Designing a minibinder against a HEAT repeat protein

The target, a HEAT repeat protein from the PVC group of bacteria: MAVTEQLKSLVEEMPDPNGAGMYTDNIDQEKIEKAVEVIAKGGRQNLLGLIEMLGEPGAQENAKPHYALHCVVNHTLITRDEPLRKEFCEAMASQLQNMNLHPYNRSYLCQELQWAGREESCSALGEVLLDPDISDDAATALAAIGGERAAAQIRDAVGQAEGKSRLNLIDALAALTEPASADTFQEALQDKDREVRIAASLGLASLGQPDSAEPLLKAADAAQGWERTQLTKSCLVLAEKLAAGGKPNDAKRVYEHLQKARLGDNEQHIRDAAERGLAAIG

The starting binder, 92 residues long: SFEEFLEEYKEKIEEVKELIKILKEIIKELKKLLKELKESGASSELIAAVKDKLEEAESMKFKSERKLERMEKKYYFMKKSHGYEFDVELFR

Modelled complex:
Amino acid sequence: MAVTEQLKSLVEEMPDPNGAGMYTDNIDQEKIEKAVEVIAKGGRQNLLGLIEMLGEPGAQENAKPHYALHCVVNHTLITRDEPLRKEFCEAMASQLQNMNLHPYNRSYLCQELQWAGREESCSALGEVLLDPDISDDAATALAAIGGERAAAQIRDAVGQAEGKSRLNLIDALAALTEPASADTFQEALQDKDREVRIAASLGLASLGQPDSAEPLLKAADAAQGWERTQLTKSCLVLAEKLAAGGKPNDAKRVYEHLQKARLGDNEQHIRDAAERGLAAIG
Amino acid sequence: SFEEFLEEYKEKIEEVKELIKILKEIIKELKKLLKELKESGASSELIAAVKDKLEEAESMKFKSERKLERMEKKYYFMKKSHGYEFDVELFR
Repeated sequence: MAVTEQLKSLVEEMPDPNGAGMYTDNIDQEKIEKAVEVIAKGGRQNLLGLIEMLGEPGAQENAKPHYALHCVVNHTLITRDEPLRKEFCEAMASQLQNMNLHPYNRSYLCQELQWAGREESCSALGEVLLDPDISDDAATALAAIGGERAAAQIRDAVGQAEGKSRLNLIDALAALTEPASADTFQEALQDKDREVRIAASLGLASLGQPDSAEPLLKAADAAQGWERTQLTKSCLVLAEKLAAGGKPNDAKRVYEHLQKARLGDNEQHIRDAAERGLAAIG
Repeated sequence: SFEEFLEEYKEKIEEVKELIKILKEIIKELKKLLKELKESGASSELIAAVKDKLEEAESMKFKSERKLERMEKKYYFMKKSHGYEFDVELFR
């Protein structure tokens, strides 16, 4: 039983929201800080108790435990208490698959992990990347935590994800810019979904790797219509990254390819962009 | 202040809602135009150009709808979490 009478009493010291749903009126910060400190001293058990107290989203009785949970998590960041931060994040991570919690409360835990979580949270967030109720929240949290461990979790889920979830995972992976994701983006260039192919092309381009030029140019050359325009823009982004990354010869090859391959009357702006890119390299 | 940040964020939500409304109207008109061009025997080049614009508008609407869903959920949770001495930067 994680919910004690002492915890209930401390939670009752949290403010109520105002008529607009904001916690800004008549806030006694000293009272709140003292209660938060006592709750935090109870460690993992009090955090699990707060999560257990979360009821139906939007219900009035949910307001105080929801507020208290955020405050104790934020307390670990404000005080820079790394052991407690890790302890609380591990407790929240342990609850991501608790199906007795409303999906919105599980989503809320992902959001708390978004700013308080570090590498210890990546595995648990990864385990819910295929859960349609909270997948986007988990991917967003992983992208915010960052690093190769977070990216690896997203890569593992991409292969099994479909539809909107798969696109959201590719977008999150692109935001991370981890070099090891290049193969995942290259595979996604062949996806059945046009939007996934476009998102993958930009993710690949953003990594700025010379070996990505050939597959990206091939995909862009084979595409038609609006997709061709978007994939060609990704090729230009890749060239810019290569030049900025000290690889001007690789950038020149991309620009020169586009000048030769984009001969349509409606593609003059691409030839012009390649010309400007070549001039900038000198 | 946090209250000003939330108000600006809500205003951006309304801007995205308005963009989606405009894109729905554009898509409707492009579908109508495409049908008229096919029935009148317009060139394959003109039909393809209108179809490309339709695909672009549909993609933009889809992306905006995804963005709106994320923004509304984030606004709900930021609104519920204010009040303990924390920096707005912690919300990202």

The binder lays its second helix across the target's repeats, from Trp226 past Asp171 and Asp137 to Tyr108. Its first helix touches target Met22, and its tail lies near target Tyr67 and His70. All structures and changes in binding here are computed, not measured. Each design is compared with the template, the best binder so far.

We begin with K73R, Y84F and F86H. Binder Lys73 forms a salt bridge with target Asp137, Tyr84 rests on a patch including Ile32 and Cys71, and Phe86 lies against His70. Predicted verdict: neutral. The salt bridge goes, Phe84 moves to target Gln29, and His86 only grazes Ile78. The template stays, though these contacts seem dispensable here.

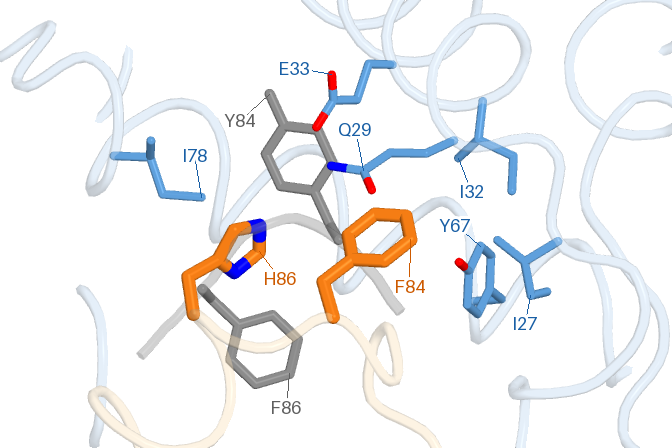
Y84F and F86H near target Gln29, Ile32 and Ile78, with the old binder overlaid on the new pose, old side chains gray, new ones orange and target residues blue. Dashes in these pictures mark polar contacts in a single prediction; the text goes by what most predictions agree on, which may be fewer bonds.

Next come K73I, K79R and G83A. Besides the Lys73 salt bridge, these involve Lys79, against target Gly21, and Gly83, which skims Tyr23 and Tyr67. This form is predicted to grip less tightly. It has no reliable placement, so the cause is unclear, though isoleucine cannot pair with Asp137 and alanine may restrict the loop.

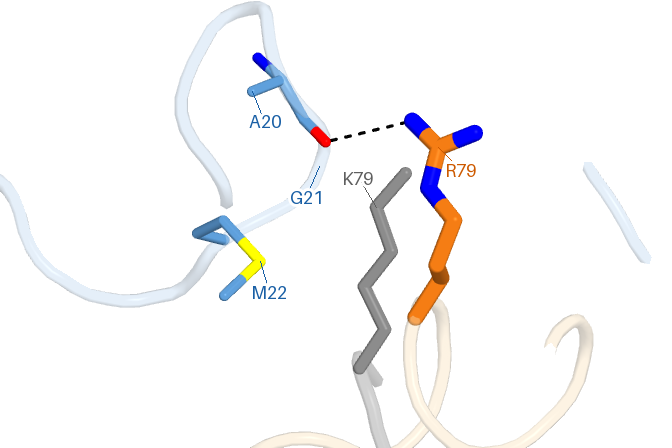
K79R beside target Ala20, Gly21 and Met22.

Now take F62Y, R70G and R92T. Phe62 contacts target Leu167 and Glu195, Arg70 pairs with Asp136 and hydrogen bonds to Asn168, and Arg92 brushes Gln114. Compared with the template, the swaps produce looser modelled binding, with an uncertain pose. Glycine is a plausible culprit, since it removes a charge pair and destabilizes helices, but it is not tested alone.

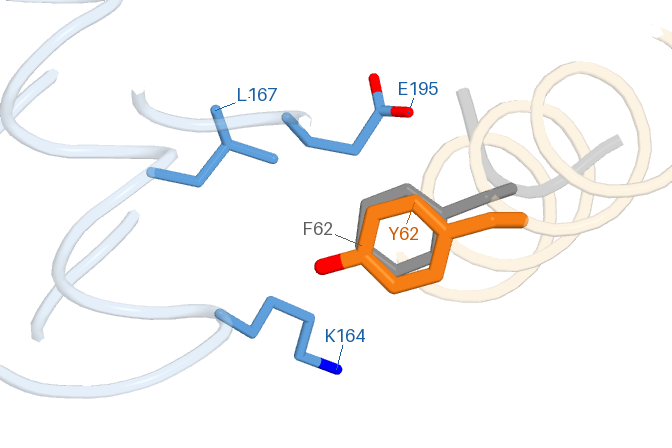
F62Y near target Lys164, Leu167 and Glu195.

Consider E56Y, S59K and K63N. Glu56 and Ser59 lie against target Trp226, Ser59 also hydrogen bonds to Glu195, and Lys63 hardly reaches Glu195. Predicted affinity turns out lower. No dependable pose emerges, but bulkier side chains may crowd the tryptophan.

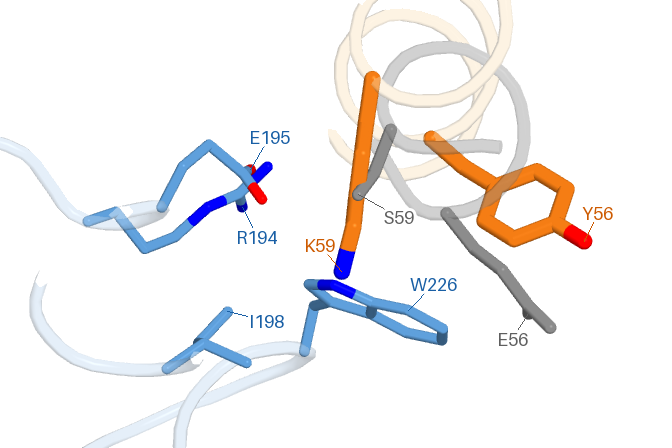
S59K and E56Y near target Arg194, Glu195 and Trp226.

The swaps S64A and L90H lie away from the main contacts: Ser64 has no lasting partner, and Leu90 only grazes target Trp115. Predicted verdict: a gain, and this design becomes the template. Neither new residue holds a contact, so the interface does not explain it. Alanine may stabilize the helix.

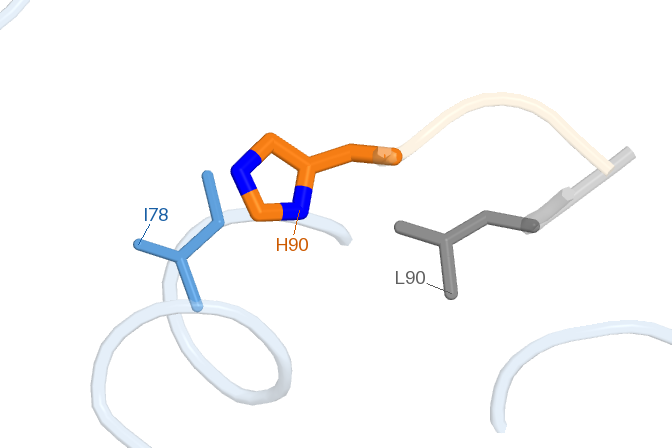
L90H near target Ile78, with the old binder overlaid on the new pose.

Another design combines R66Y, K80E and F86D. Arg66 lies along target Leu167, hydrogen bonds to Asn168 and forms a salt bridge with Asp171. Lys80 rests on His66, while Phe86 is now free of the target. This form is expected to grip far less tightly. Its placement is uncertain, but losing two positive charges and adding two negative ones probably suits this acid-rich surface poorly.

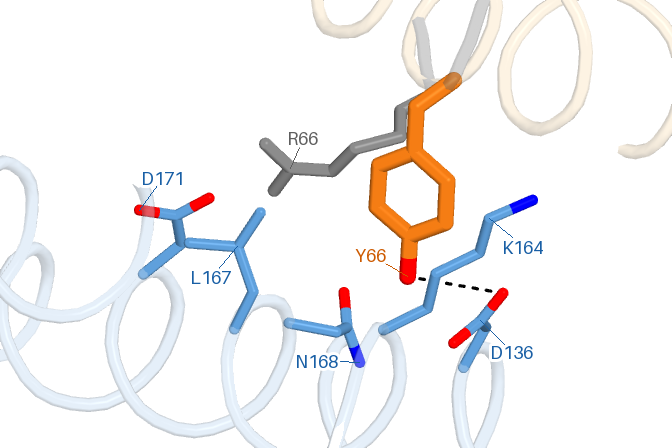
R66Y near target Leu167, Asn168 and Asp171.

With K80L, S81Q and D87H, we replace residues touching target His66, His70 and nothing steadily, respectively. The design produces tighter predicted binding and becomes the template. Leu80 meets both His66 and Tyr108. Gln81 also reaches Tyr108 and hydrogen bonds to His70, Gln111 and Glu112, while His87 finds Ile27 and Gln29. Binder Lys73 adds contacts with Tyr104 and Ser107. Better coverage of the target's rings may help, though no swap can be credited alone.

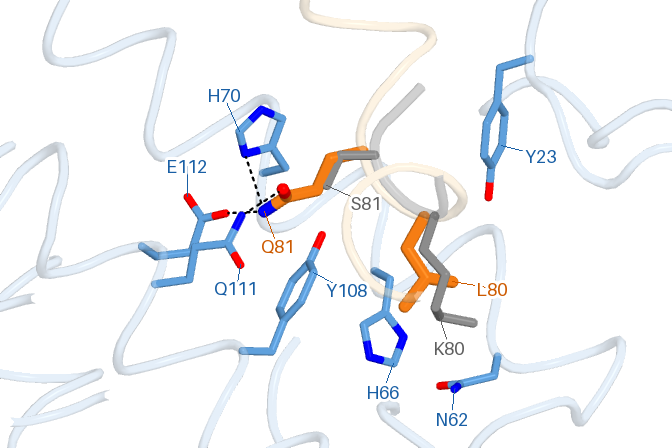
S81Q and K80L among target His66, His70, Tyr108, Gln111 and Glu112.

R66Y returns, now with Q81E and R92L. Arg66 holds target Asp171, Gln81 makes its hydrogen bonds, and Arg92 lies on Trp115. Computed affinity turns out much lower. The binder shifts: Tyr66 keeps a bond to Asn168 but loses Asp171, Glu81 scarcely reaches Gln111, and Leu92 moves to Glu33 and Ile78. The lost salt bridge and repulsion between Glu81 and target Glu112 are both plausible causes.

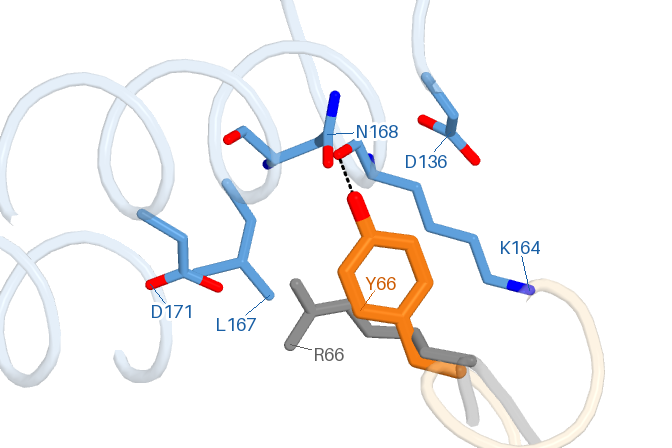
R66Y near target Lys164, Asn168 and Asp171.

Now consider E3V, F77Y and H82V. Glu3 hydrogen bonds to target Asn18 and Thr24, Phe77 nestles among Tyr104, Ser107, Tyr108 and Gln111, and His82 contacts Met22 and Tyr23. Predicted verdict: neutral, so the template stands. Val3 keeps only Met22 and Val82 lets go. Tyr77 retains Tyr108 and Gln111 while turning toward His70 and Glu112, suggesting that another aromatic ring can serve here.

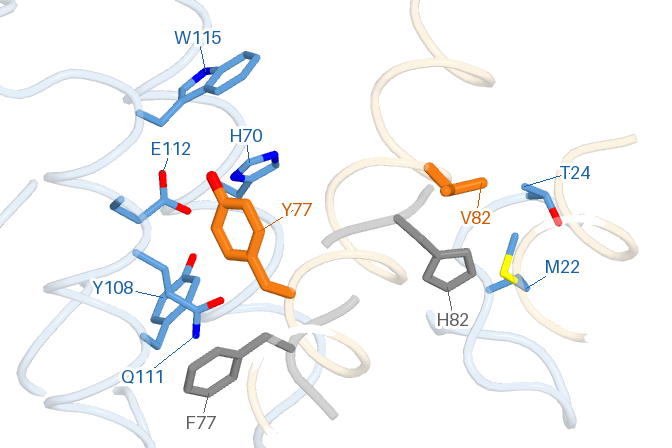
F77Y and H82V near target Met22, His70, Tyr108 and Gln111.

F77N alone replaces the ring in that same tyrosine-lined site with a small amide. This form is predicted to grip less tightly. Asn77 still touches target Tyr108 and gains a hydrogen bond to Gln111, but it leaves Tyr104 and Ser107, and binder Lys73 loses Ser107 too. One hydrogen bond apparently cannot replace a broad nonpolar face.

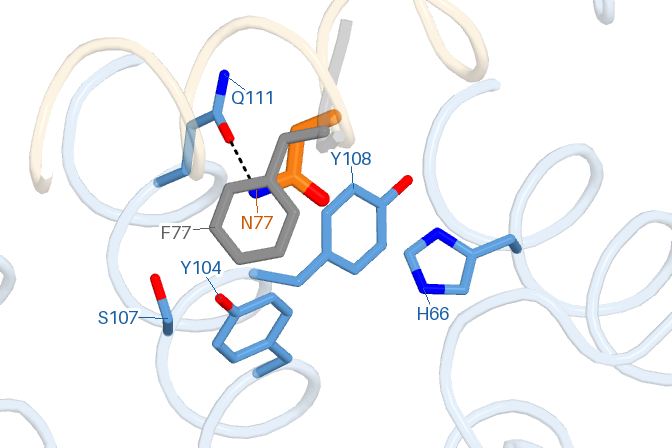
F77N among target Tyr104, Ser107, Tyr108 and Gln111.

F62I changes the ring lying against target Leu167 and Glu195. It produces tighter modelled binding and joins the template. Ile62 itself keeps only Glu195, but binder Glu58 gains a salt bridge with Arg194, Asp52 bonds to the Trp226 backbone, and Arg66 meets Lys164. The smaller side chain may let the helix settle more closely.

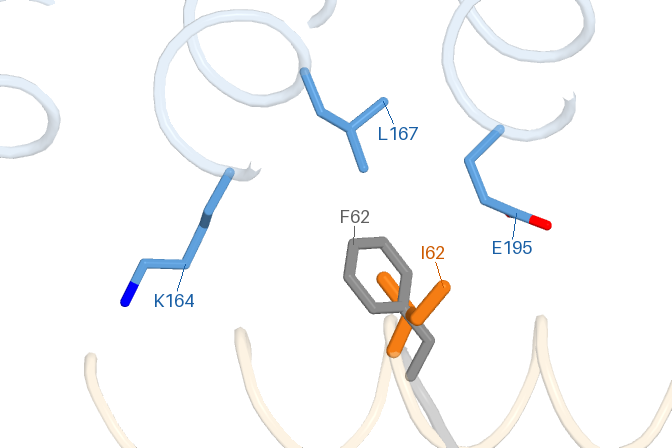
F62I near target Lys164, Leu167 and Glu195.

Y84V shrinks a tail residue that touches target Tyr67, Cys71 and Asn74 and hydrogen bonds to Tyr67 through its backbone. Predicted affinity is essentially unchanged, and Tyr84 stays. Valine sits against Tyr67, His70 and Cys71, so a modest nonpolar group seems sufficient.

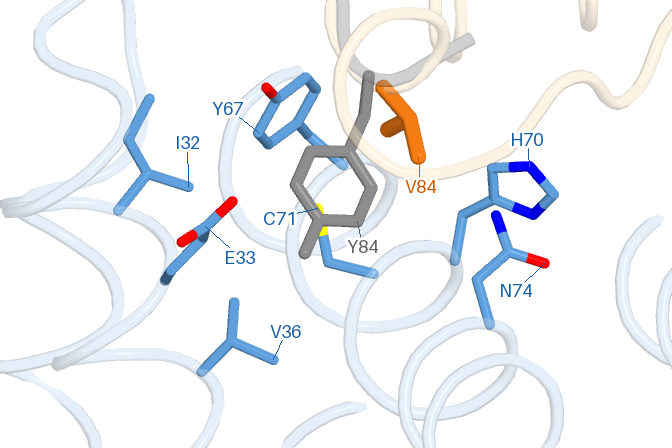
Y84V near target Tyr67, His70, Cys71 and Asn74.

Next are D52T, K53A and K63Q. Asp52 touches target Gly225 and bonds to the Trp226 backbone, while neither lysine has a steady partner. Predicted verdict: a gain, giving a new template. Thr52 rests on both Gly225 and Trp226, and binder Glu55 takes over the backbone bond. Ala53 stays clear, and Gln63 skims Leu167 and Glu195. Threonine's methyl group may suit the tryptophan, but its share is unknown.

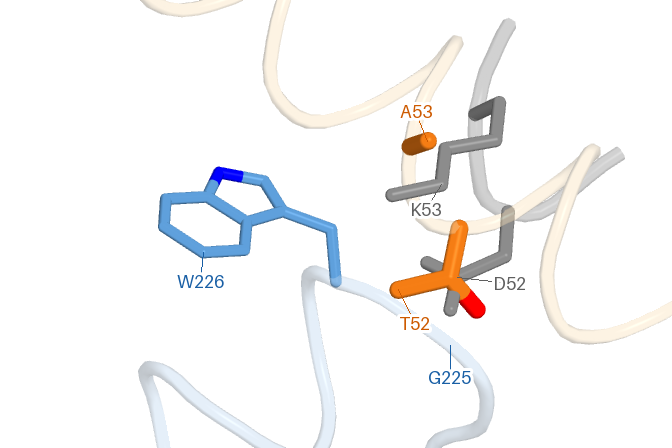
D52T and K53A near target Gly225 and Trp226.

Take L6M, Q81V and F91L. Leu6 touches target Met22, Gln81 lies on His70 and Tyr108 and hydrogen bonds to His70 and Glu112, and Phe91 has no regular contact. This form is expected to grip about as tightly, so the template remains. Met6 keeps Met22 and Leu91 stays free. Val81 covers His66, His70 and Tyr108 without hydrogen bonds, suggesting that packing can substitute for them.

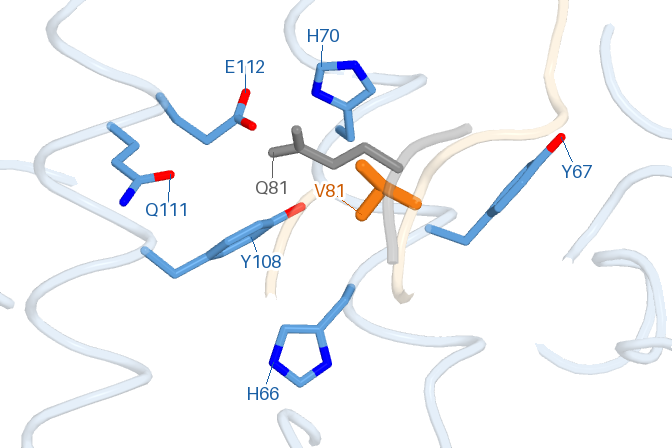
Q81V among target His66, His70, Tyr108 and Glu112.

F77N is tried on this newer template, where Phe77 still spans target Tyr104, Ser107, Tyr108 and Gln111. It again produces looser predicted binding. Asn77 bonds to Gln111 as before, while binder Leu80 loses Tyr108 and Gln81 loses its bond to His70. The ring seems to support its neighbours too.

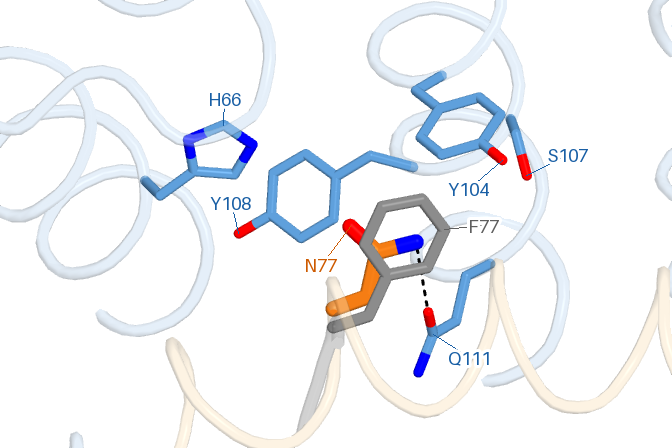
F77N beside target Tyr104, Tyr108 and Gln111.

A further design joins F77N to K74L and M78V. Flanking Phe77 and its site, Lys74 only brushes target Gln111 and Met78 has no lasting contact. Computed affinity turns out lower. The binder shifts, Asn77 keeps only Gln111, and Leu74 and Val78 add no new contact. Nearby nonpolar swaps apparently do not make up for the missing ring.

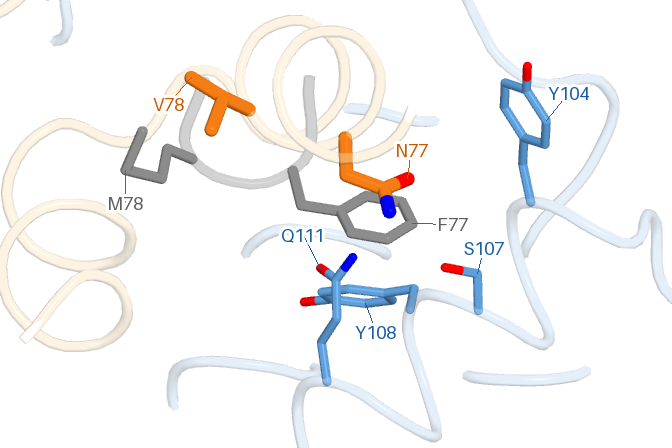
F77N and M78V near target Tyr104, Tyr108 and Gln111.

The best design carries D52T, K53A, F62I, K63Q, S64A, K80L, S81Q, D87H and L90H. It has a confidently modelled interface and is predicted to bind far better than the start.

Its sequence: SFEEFLEEYKEKIEEVKELIKILKEIIKELKKLLKELKESGASSELIAAVKTALEEAESMKIQAERKLERMEKKYYFMKLQHGYEFHVEHFR

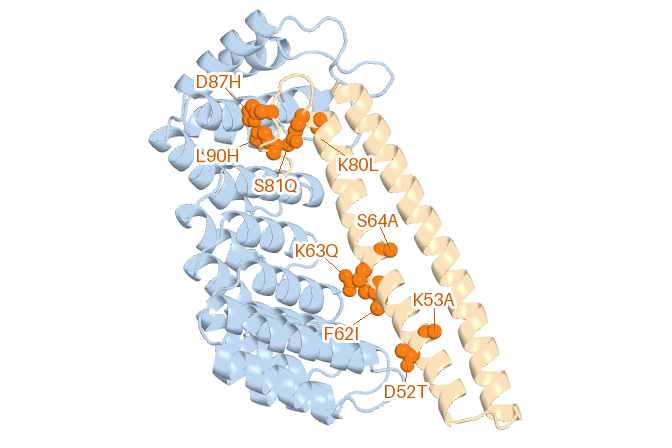
The whole final complex, with the target pale blue, the binder pale orange and side chains that differ from the start as orange spheres.

What does this target want? The predictions favor an interface carried by the binder's second helix. Position 77 needs an aromatic ring against target Tyr108 and Gln111, supported by leucine at 80 and glutamine or valine at 81. Position 62 does better with isoleucine than phenylalanine. Near target Trp226, the favored design has threonine at 52 and keeps Glu56 and Ser59.

Between these patches, the predictions favor matched charges: binder Arg66, Arg70 and Lys73 face target Asp171, Asp136 and Asp137, while binder Glu58 and Glu69 face Arg194 and Lys164. None is tested alone, and the pair at 73 seems the most negotiable. The tail is more forgiving, accepting tyrosine or valine at 84.

The clearest thing to avoid is asparagine at 77. On evidence from combined swaps only, the predictions also disfavor tyrosine at 66, glycine at 70, acids at 80 or 81, and bulkier side chains at 56 and 59.